User: A cysteine sits among leucines and isoleucines at this site on a SET domain-containing protein from Palleronia. How does an 80-residue minibinder meet that surface?

The target: MLLVKHFVSTSSIHNLGLFIGEAVIKDCPIWRFEPEYDVEIPETILDEFDDTLRHLVLDCAEYFSDRRIYRLGNDADIFMNHSETPNLIDLGDVMIAARDIAVGEELTCDYRKVHVANYRPPGERVLEIPPP

The starting binder: SELERRVKLNLKARALMREFFEMVAEFEKTGKVDLEKLIEVRNEAEATLREFFVNSKGDPDEMVARLMKVMDEALEKVLQ

Computed backbone of the complex, before any changes:
């Protein structure tokens, strides 16, 4: 769940993007997993989904191997784009500002650190095996 | 199950928004689009986003209105 003022608009990166609505300093919490709001899927439950639904989850969800769970953000964070030089750091349960962020900047993360297995362009099949 | 329903809603919101802007991008590249389908996806996206944001701590009406403004501006360019 997002902890800061935000809005969604057209992105220079891809289609839509998530933008910050207030200035924040480095290390400020931006997003936190909220058990009553965000989506958590045990691996054993995901394995019971039909193949189409399962693959769609694997394209978007973050995997936590120590708990064998998948997570989906359930707020406007679904519109957050990837960057090789992101302004957010994913710590698992929380995302923090990697630097000071001015109002109106696009919020970005590194999808390879928040997705199961590998980042891939839209339309490519997600590998189910995480990298070693 | 309720979990499966929540997962499907989350993924549907993502998929509809992606599908809409992929069709707009294809139009910008080729001049071709299935306009009836584009409008259908736009309308289903609005309904899905209203359900998706219903329990948001933000203002769901404002969130949906901002998203629909972006989509409708893109649609206007296609209709020209």
């Amino acid at each position: 769940m997002l902890l800061v003022k935000h809005f969604v608009s057209t992105s220079s990166i891809h289609n839509l993007g998530l933008f910050i609505g207030e200035a924040v300093i480095k290390d400020c919490p931006i997003w936190r997993f909220e058990p009553e709001y965000d989506v958590e899927i045990p691996e054993t439950i995901l394995d019971e989904f039909d193949d189409t639904l399962r693959h769609l989850v694997l394209d978007c969800a973050e995997y936590f191997s120590d708990r064998r769970i998948y997570r989906l953000g359930n707020d406007a964070d679904i519109f957050m784009n990837h960057s090789e030089t992101p302004n957010l750091i994913d710590l698992g349960d929380v995302m923090i500002a990697a630097r000071d962020i001015a109002v109106g900047e696009e919020l970005t993360c590194d999808y390879r650190k928040v997705h199961v297995a590998n980042y891939r362009p839209p339309g490519e099949r997600v590998l189910e095996i995480p990298p070693p | 199950s309720e979990l499966e329903r929540r997962v499907k809603l989350n993924l549907k919101a993502r998929a509809l928004m992606r599908e809409f802007f992929e069709m707009v991008a294809e139009f910008e590249k080729t001049g071709k689009v299935d306009l009836e389908k584009l409008i259908e996806v736009r309308n289903e996206a609005e309904a899905t986003l209203r359900e998706f944001f219903v329990n948001s701590k933000g203002d769901p009406d404002e969130m949906v209105a901002r998203l629909m403004k972006v989509m409708d501006e893109a649609l206007e360019k296609v209709l020209q």

Reply: That is the target's Cys60, touched by Leu11 and Arg14 of the binder's first helix. This helix runs from the target's Ile41, Phe49 and Leu53 past Gly73 to Phe79. The second helix lies near the target's Asp75, and the third against its strand around Val8. All structures here are predicted, and every binding outcome is computed from them, not measured.

User: Is predicted binding diminished in the R14G variant?

Reply: No, it is undiminished. In the first helix, Arg14 rests against the target's Cys60 and Ile78 and hydrogen-bonds to the Gly73 backbone. Glycine gives up nearly all of this, while the binder's Leu11 gains the target's Leu72, perhaps compensating. The starting design remains the current lead.

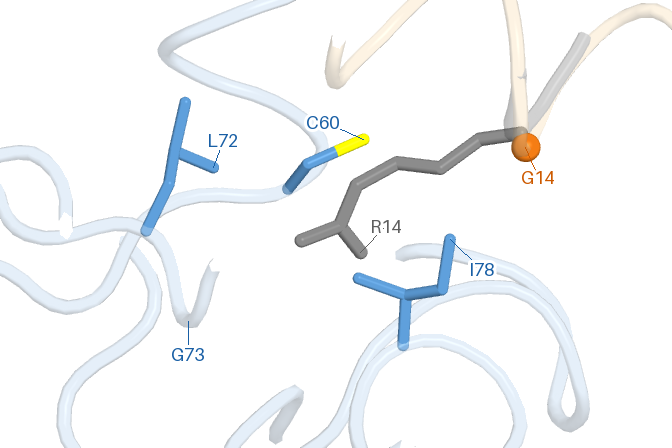
R14G beside the target's Cys60, Gly73 and Ile78, with the old side chain gray, the new one orange and target residues blue. Throughout, dashed lines are the polar contacts of just the one model drawn; a bond that most other predictions lack is treated as absent in the text.

User: Is V70I a predicted improvement or a regression over the current lead?

Reply: An improvement, and it is carried forward. In the third helix, Val70 touches the target's Leu16; isoleucine, one carbon larger, also reaches Ser9. The binder's Ser56 gains a hydrogen bond to the target's Asp75, and its Met63 settles against the target's Val8 and Ala76. The benefit may come from this wider adjustment.

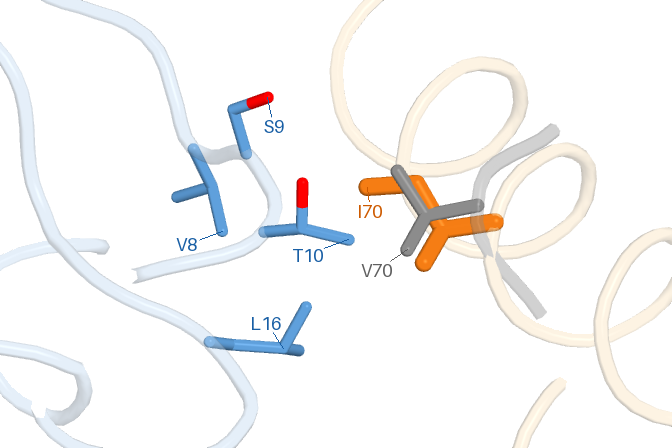
V70I near the target's Val8, Ser9, Thr10 and Leu16.

User: Characterise the predicted effect of M63K.

Reply: Favourable: modelled binding improves, and this becomes the current lead. The binder shifts, and third-helix position 63 leaves the target's Val8 and Ala76 for Glu36 and Tyr37. Lysine plausibly suits that acidic loop, forming a salt bridge with Glu36 while lying against the tyrosine. The binder's Leu3, Asn10 and Arg18 gain the target's Ile45, Val39 and Phe79 respectively, though its Arg6 loses two hydrogen bonds to the target's backbone.

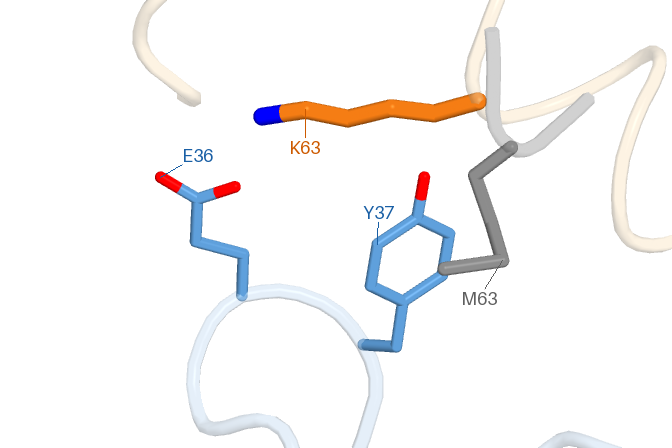
M63K by the target's Glu36 and Tyr37, with the old binder laid onto the new pose.

User: Does N10L/L49A diminish predicted binding?

Reply: No, it stays level, and neither mutation is kept. The first helix's Asn10 hydrogen-bonds to the target's Asn74 and Gly73 backbone. Leucine cannot, but still fits against Val39 and Leu72. In the second helix, Leu49 only grazes the target's Asn74, and alanine makes no lasting contact. The binder's Lys63 also loses its salt bridge, so that bond alone may not explain the preceding gain.

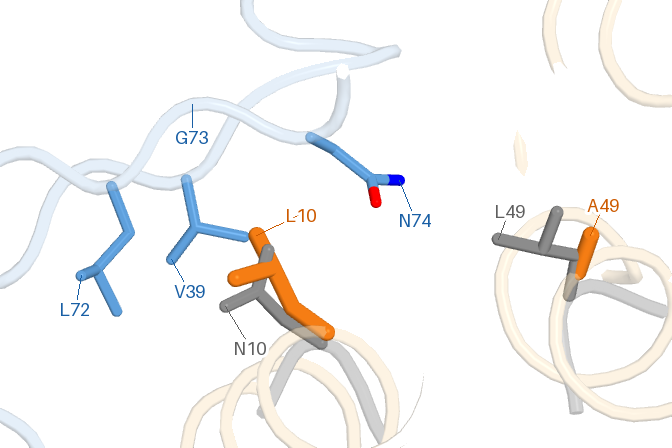
N10L/L49A near the target's Val39, Leu72, Gly73 and Asn74.

User: Is N10L alone expected to be an improvement or a regression?

Reply: Neither; it performs on par and is set aside. Leucine replaces the asparagine's hydrogen bonds with close contact along the target's Val39, Leu72, Gly73 and Asn74, and the binder's Val7 and Met17 gain the target's Leu53 and Ala76. Added nonpolar contact may balance the lost bonds.

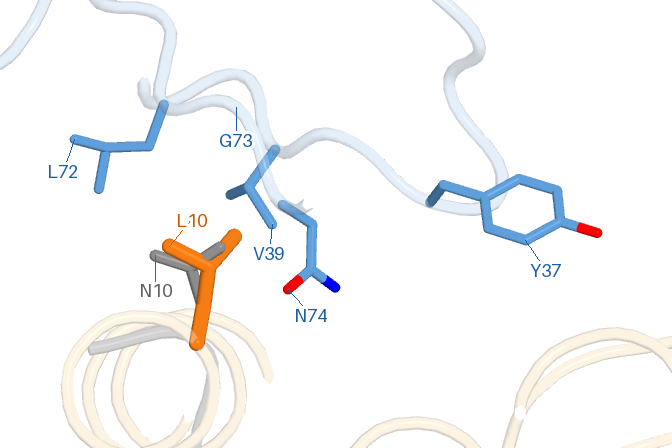
N10L among the target's Val39, Leu72, Gly73 and Asn74.

User: What effect is R18Y predicted to have?

Reply: Neutral: binding is essentially unaltered, so Arg18 stays. This first-helix arginine leans on the target's Phe79. Tyrosine keeps that contact, adds Ile78, Pro121 and Pro122, and hydrogen-bonds to the Ile78 backbone. The contacts do not explain why the larger footprint brings no gain.

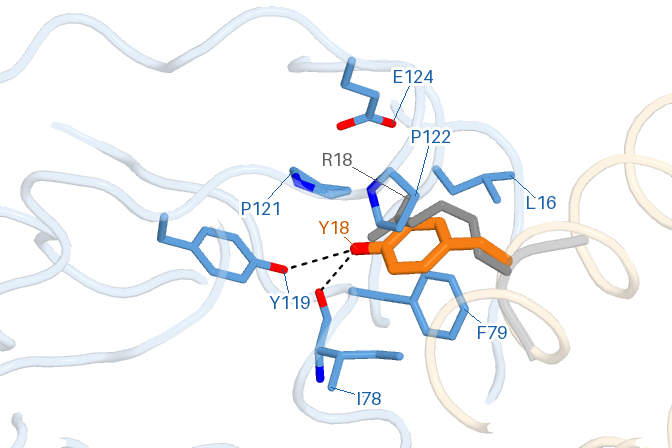
R18Y beside the target's Ile78, Phe79, Pro121 and Pro122.

User: Is modelled binding diminished in the R6Y variant?

Reply: Yes, diminished, and the mutation is dropped. In the current lead, the first helix's Arg6 skims the target from Pro35 to Val39; tyrosine brushes only Val39. The binder's Phe52 trades the target's Tyr37 for Asn74, and its Arg66 loses a salt bridge to the target's Glu34. A bulky ring may unsettle the fit along this loop, though the cause is uncertain.

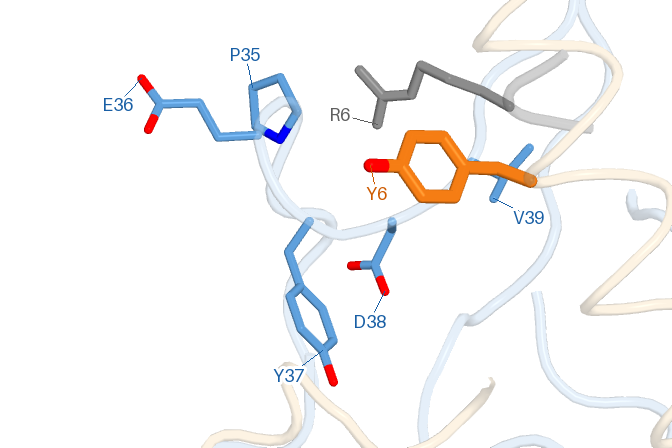
R6Y along the target's Pro35, Glu36, Tyr37, Asp38 and Val39.

User: Is M17L a predicted improvement or a regression?

Reply: A regression, so Met17 stays in the first helix. Methionine touches the target's Phe79, and leucine touches both Phe79 and Leu16, but the pose shifts. The binder's Leu3, Asn10 and Leu11 lose the target's Ile45, Val39 and Leu72, while some starting contacts return. Branched leucine may fit less easily here than flexible methionine, displacing the whole helix.

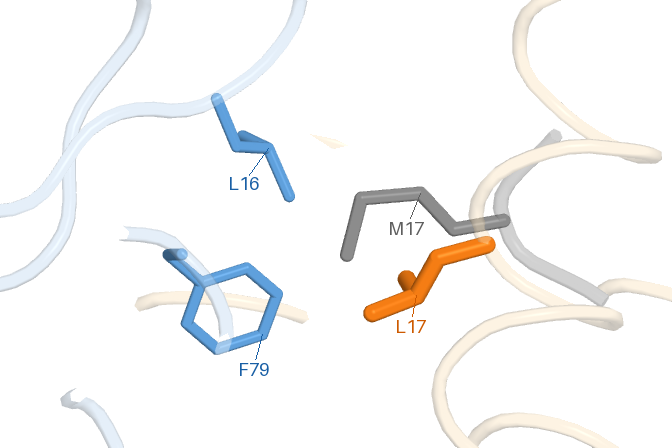
M17L near the target's Leu16 and Phe79, with the old binder laid onto the new pose.

User: Characterise the computed effect of E4D/E22Q.

Reply: Neutral, and the current lead stands. Both are first-helix positions. Glu4 lies against the target's Phe49 and Leu53, near the like charge of Asp50; the shorter aspartate scarcely reaches those hydrophobic residues. Position 22 only brushes the target around Leu16 in either form. Both seem peripheral.

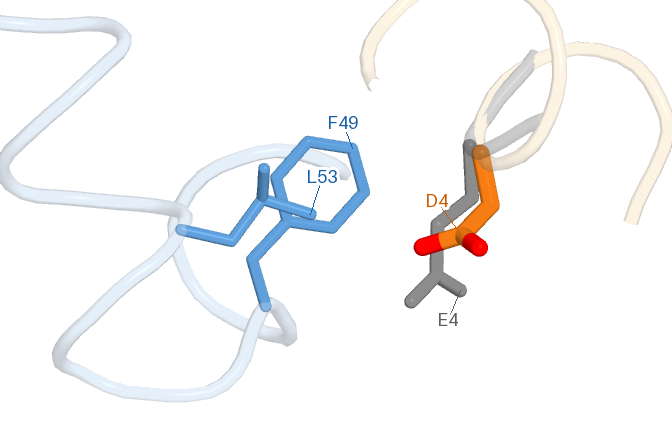
E4D beside the target's Phe49 and Leu53.

User: Does A13Q/I70V diminish predicted binding?

Reply: No; it is enhanced, and both mutations are carried forward. First-helix position 13 only grazes the target's Asn74, as alanine or glutamine. Ile70, since the pose change, sits on the target's His6 and Phe7; the restored valine touches His6 and Ala76. The binder's Met17 gains the target's Ile78, while its Leu11 loses the target's Leu72. The preferred size at position 70 may depend on the pose, but this trial cannot assign credit to either mutation.

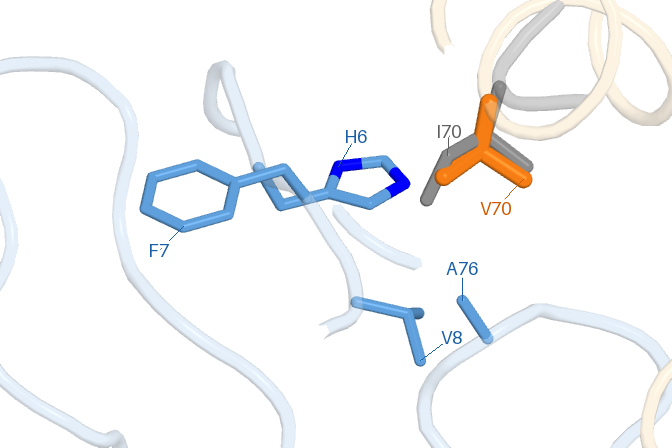
I70V near the target's His6, Phe7, Val8 and Ala76.

User: Does S56N come out as a predicted improvement or a regression?

Reply: Neither, and it is not kept. Ser56, in a binder loop, hardly reaches the target's Glu36, whereas asparagine hydrogen-bonds to that residue's backbone. Such a bond may do little more than replace one with water.

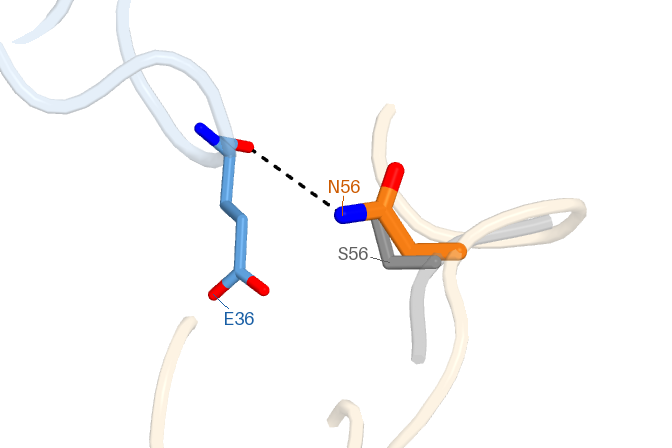
S56N next to the target's Glu36.

User: How would you characterise N10I/A25G?

Reply: Neutral for predicted binding, so the current lead is unchanged. Like leucine, isoleucine gives up Asn10's hydrogen bonds but fits against the target's Val39, Leu72, Gly73 and Asn74. Farther along the first helix, position 25 stays in faint contact with the target's Thr10 and Leu16. Other contacts reshuffle, with the binder's Leu11 exchanging the target's Leu56 for Leu72.

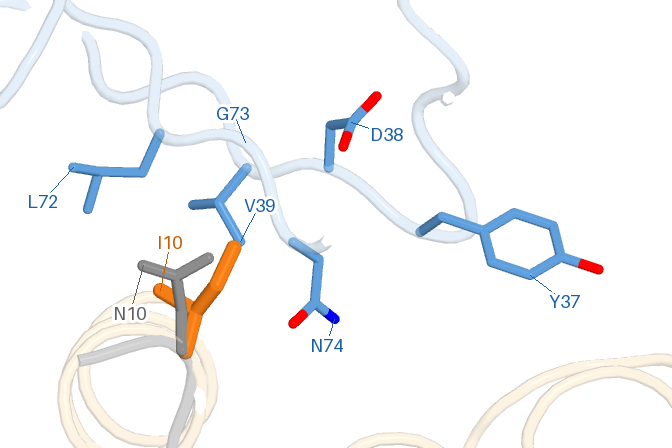
N10I among the target's Val39, Leu72, Gly73 and Asn74.

User: Is binding expected to diminish with R18Q/K57N?

Reply: No, it holds level, and neither is adopted. Glutamine at position 18 trades arginine's contact with the target's Phe79 for a hydrogen bond to Asn15. Position 57, in a binder loop, has no stable target contact before or after. Position 18 appears to accept quite different side chains.

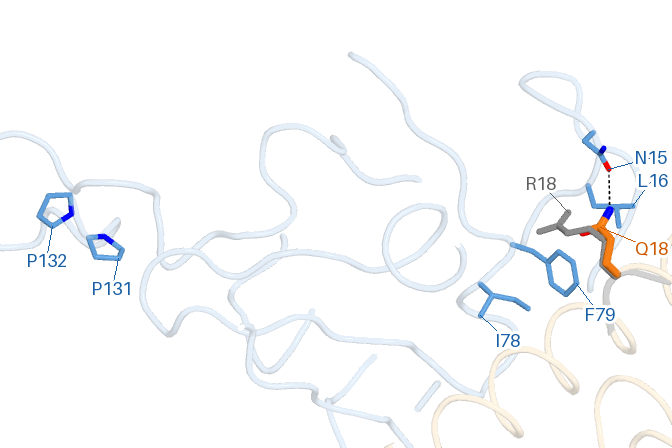
R18Q near the target's Asn15, Leu16, Ile78 and Phe79.

User: Is E28Q an improvement or a regression in the predictions?

Reply: Neither; it is on par, and Glu28 stays. Near the end of the first helix, this glutamate hydrogen-bonds to the target's Ser9, which glutamine merely brushes. That outlying bond seems to contribute little.

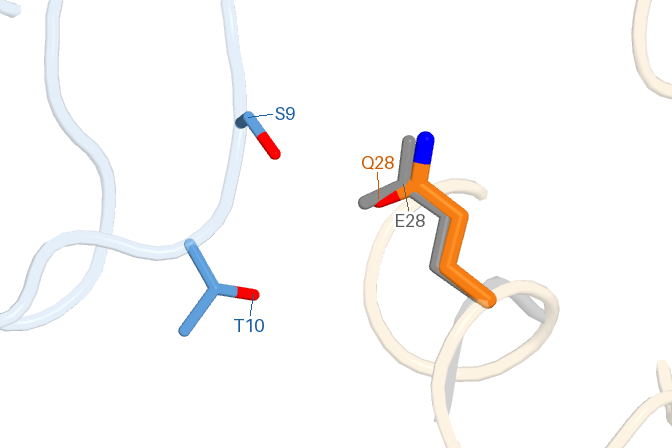
E28Q by the target's Ser9 and Thr10.

User: Characterise the predicted effect of R6E/R66K.

Reply: Neutral, and the pair is set aside. The binder's Arg6 now hydrogen-bonds to the target's backbone at Pro35 and Glu36; glutamate only grazes Val39. In the third helix, lysine keeps Arg66's contacts with the target's Met1 and Tyr37 but loses the salt bridge to Glu34. This suggests that the earlier R6Y setback reflects more than losing the arginine or that bridge.

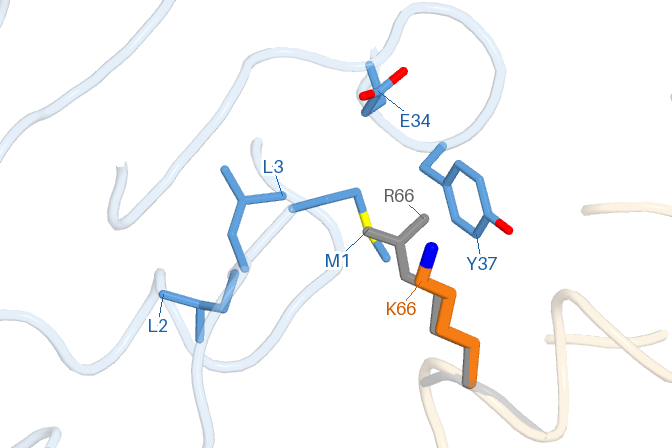
R66K near the target's Met1, Glu34 and Tyr37.

User: Is computed binding diminished in the F21M/E28Q variant?

Reply: No, it is undiminished, and the current lead stands. The first helix's Phe21 nestles against the target's Val8 and Phe79, and methionine reaches both, so a sizeable hydrophobic side chain seems sufficient without a ring. Glutamine at position 28 again loses the bond to the target's Ser9.

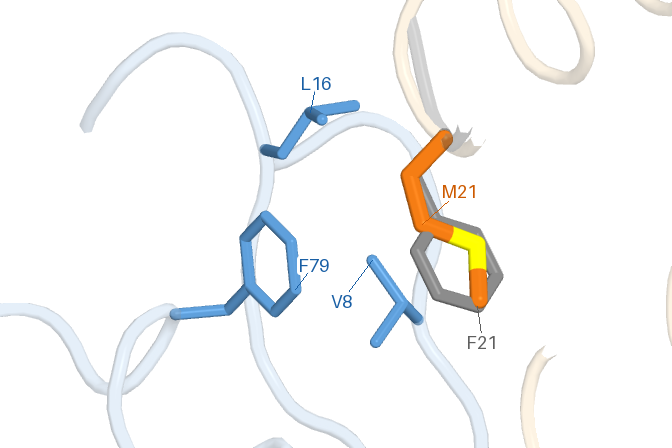
F21M near the target's Val8, Leu16 and Phe79.

User: Is E4L a predicted improvement or a regression?

Reply: Neither, so Glu4 stays. Leucine removes the negative charge near the target's Asp50 and keeps contact with Phe49, but loses Leu53. These effects may cancel, or both may be small.

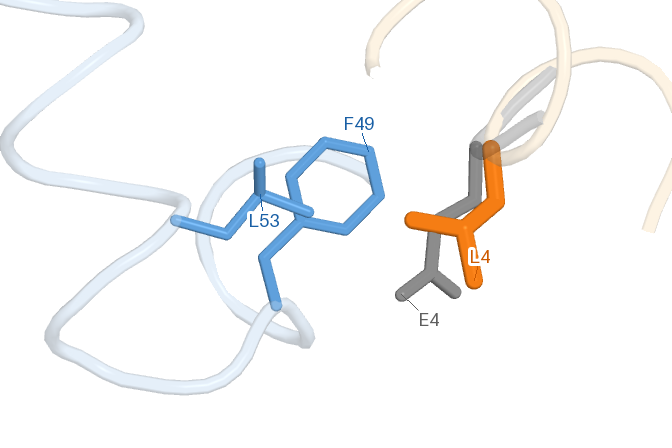
E4L beside the target's Phe49 and Leu53.

User: What effect does R14Q have on modelled binding?

Reply: A neutral one, and it is not kept. Glutamine preserves Arg14's hydrogen bond to the target's Gly73 backbone and its contact with Ile78. It loses the target's Cys60, but the binder's Leu11 picks up both that cysteine and Leu72. As with glycine, a neighbour appears to compensate.

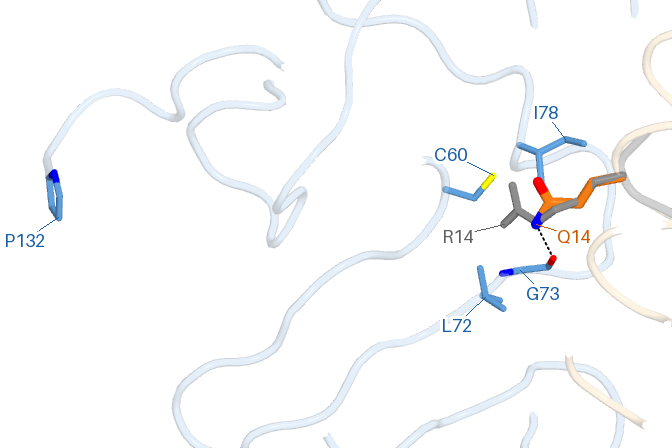
R14Q near the target's Cys60, Leu72, Gly73 and Ile78.

User: Which design is best overall?

Reply: The one reached with A13Q/I70V. It is predicted to bind far better than the start, with a confidently modelled interface. Because position 70 returns to valine, its net mutations are just A13Q/M63K.

Its sequence: SELERRVKLNLKQRALMREFFEMVAEFEKTGKVDLEKLIEVRNEAEATLREFFVNSKGDPDEKVARLMKVMDEALEKVLQ

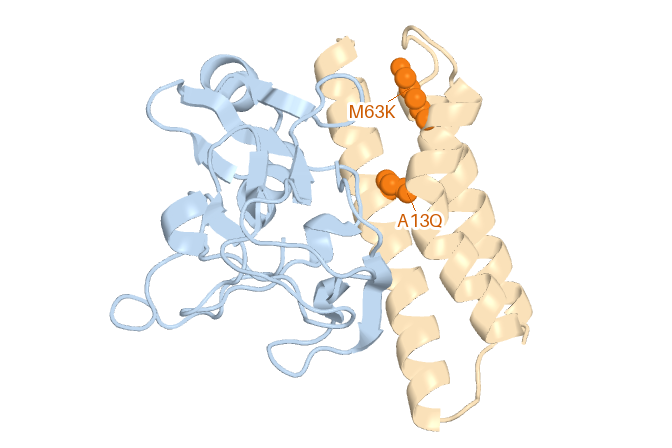
The whole final complex, with the target pale blue, the binder pale orange and the side chains that differ from the start as orange spheres.

User: What does this target want from a binder?

Reply: The predictions favour a first helix with a hydrophobic face: Leu3, Val7 and Leu11 against the target's Ile41, Ile45, Phe49, Leu53 and Leu56, then Met17 and a large nonpolar residue at position 21 against the target's Phe79. The binder's Phe52, Phe53 and Leu67 gather around the target's Tyr37, although none of these three is varied, nor are positions 3, 7 and 11.

They also favour lysine at binder position 63, facing the target's Glu36 and Tyr37, and Gln13 together with Val70. Binder position 10 accepts asparagine or a branched hydrophobic residue, and positions 4, 14, 18 and 28 tolerate the substitutions tried. Extra hydrogen bonds alone bring no predicted gain. The changes to avoid are tyrosine at binder position 6 and leucine at 17, both of which disturb contacts well beyond their own.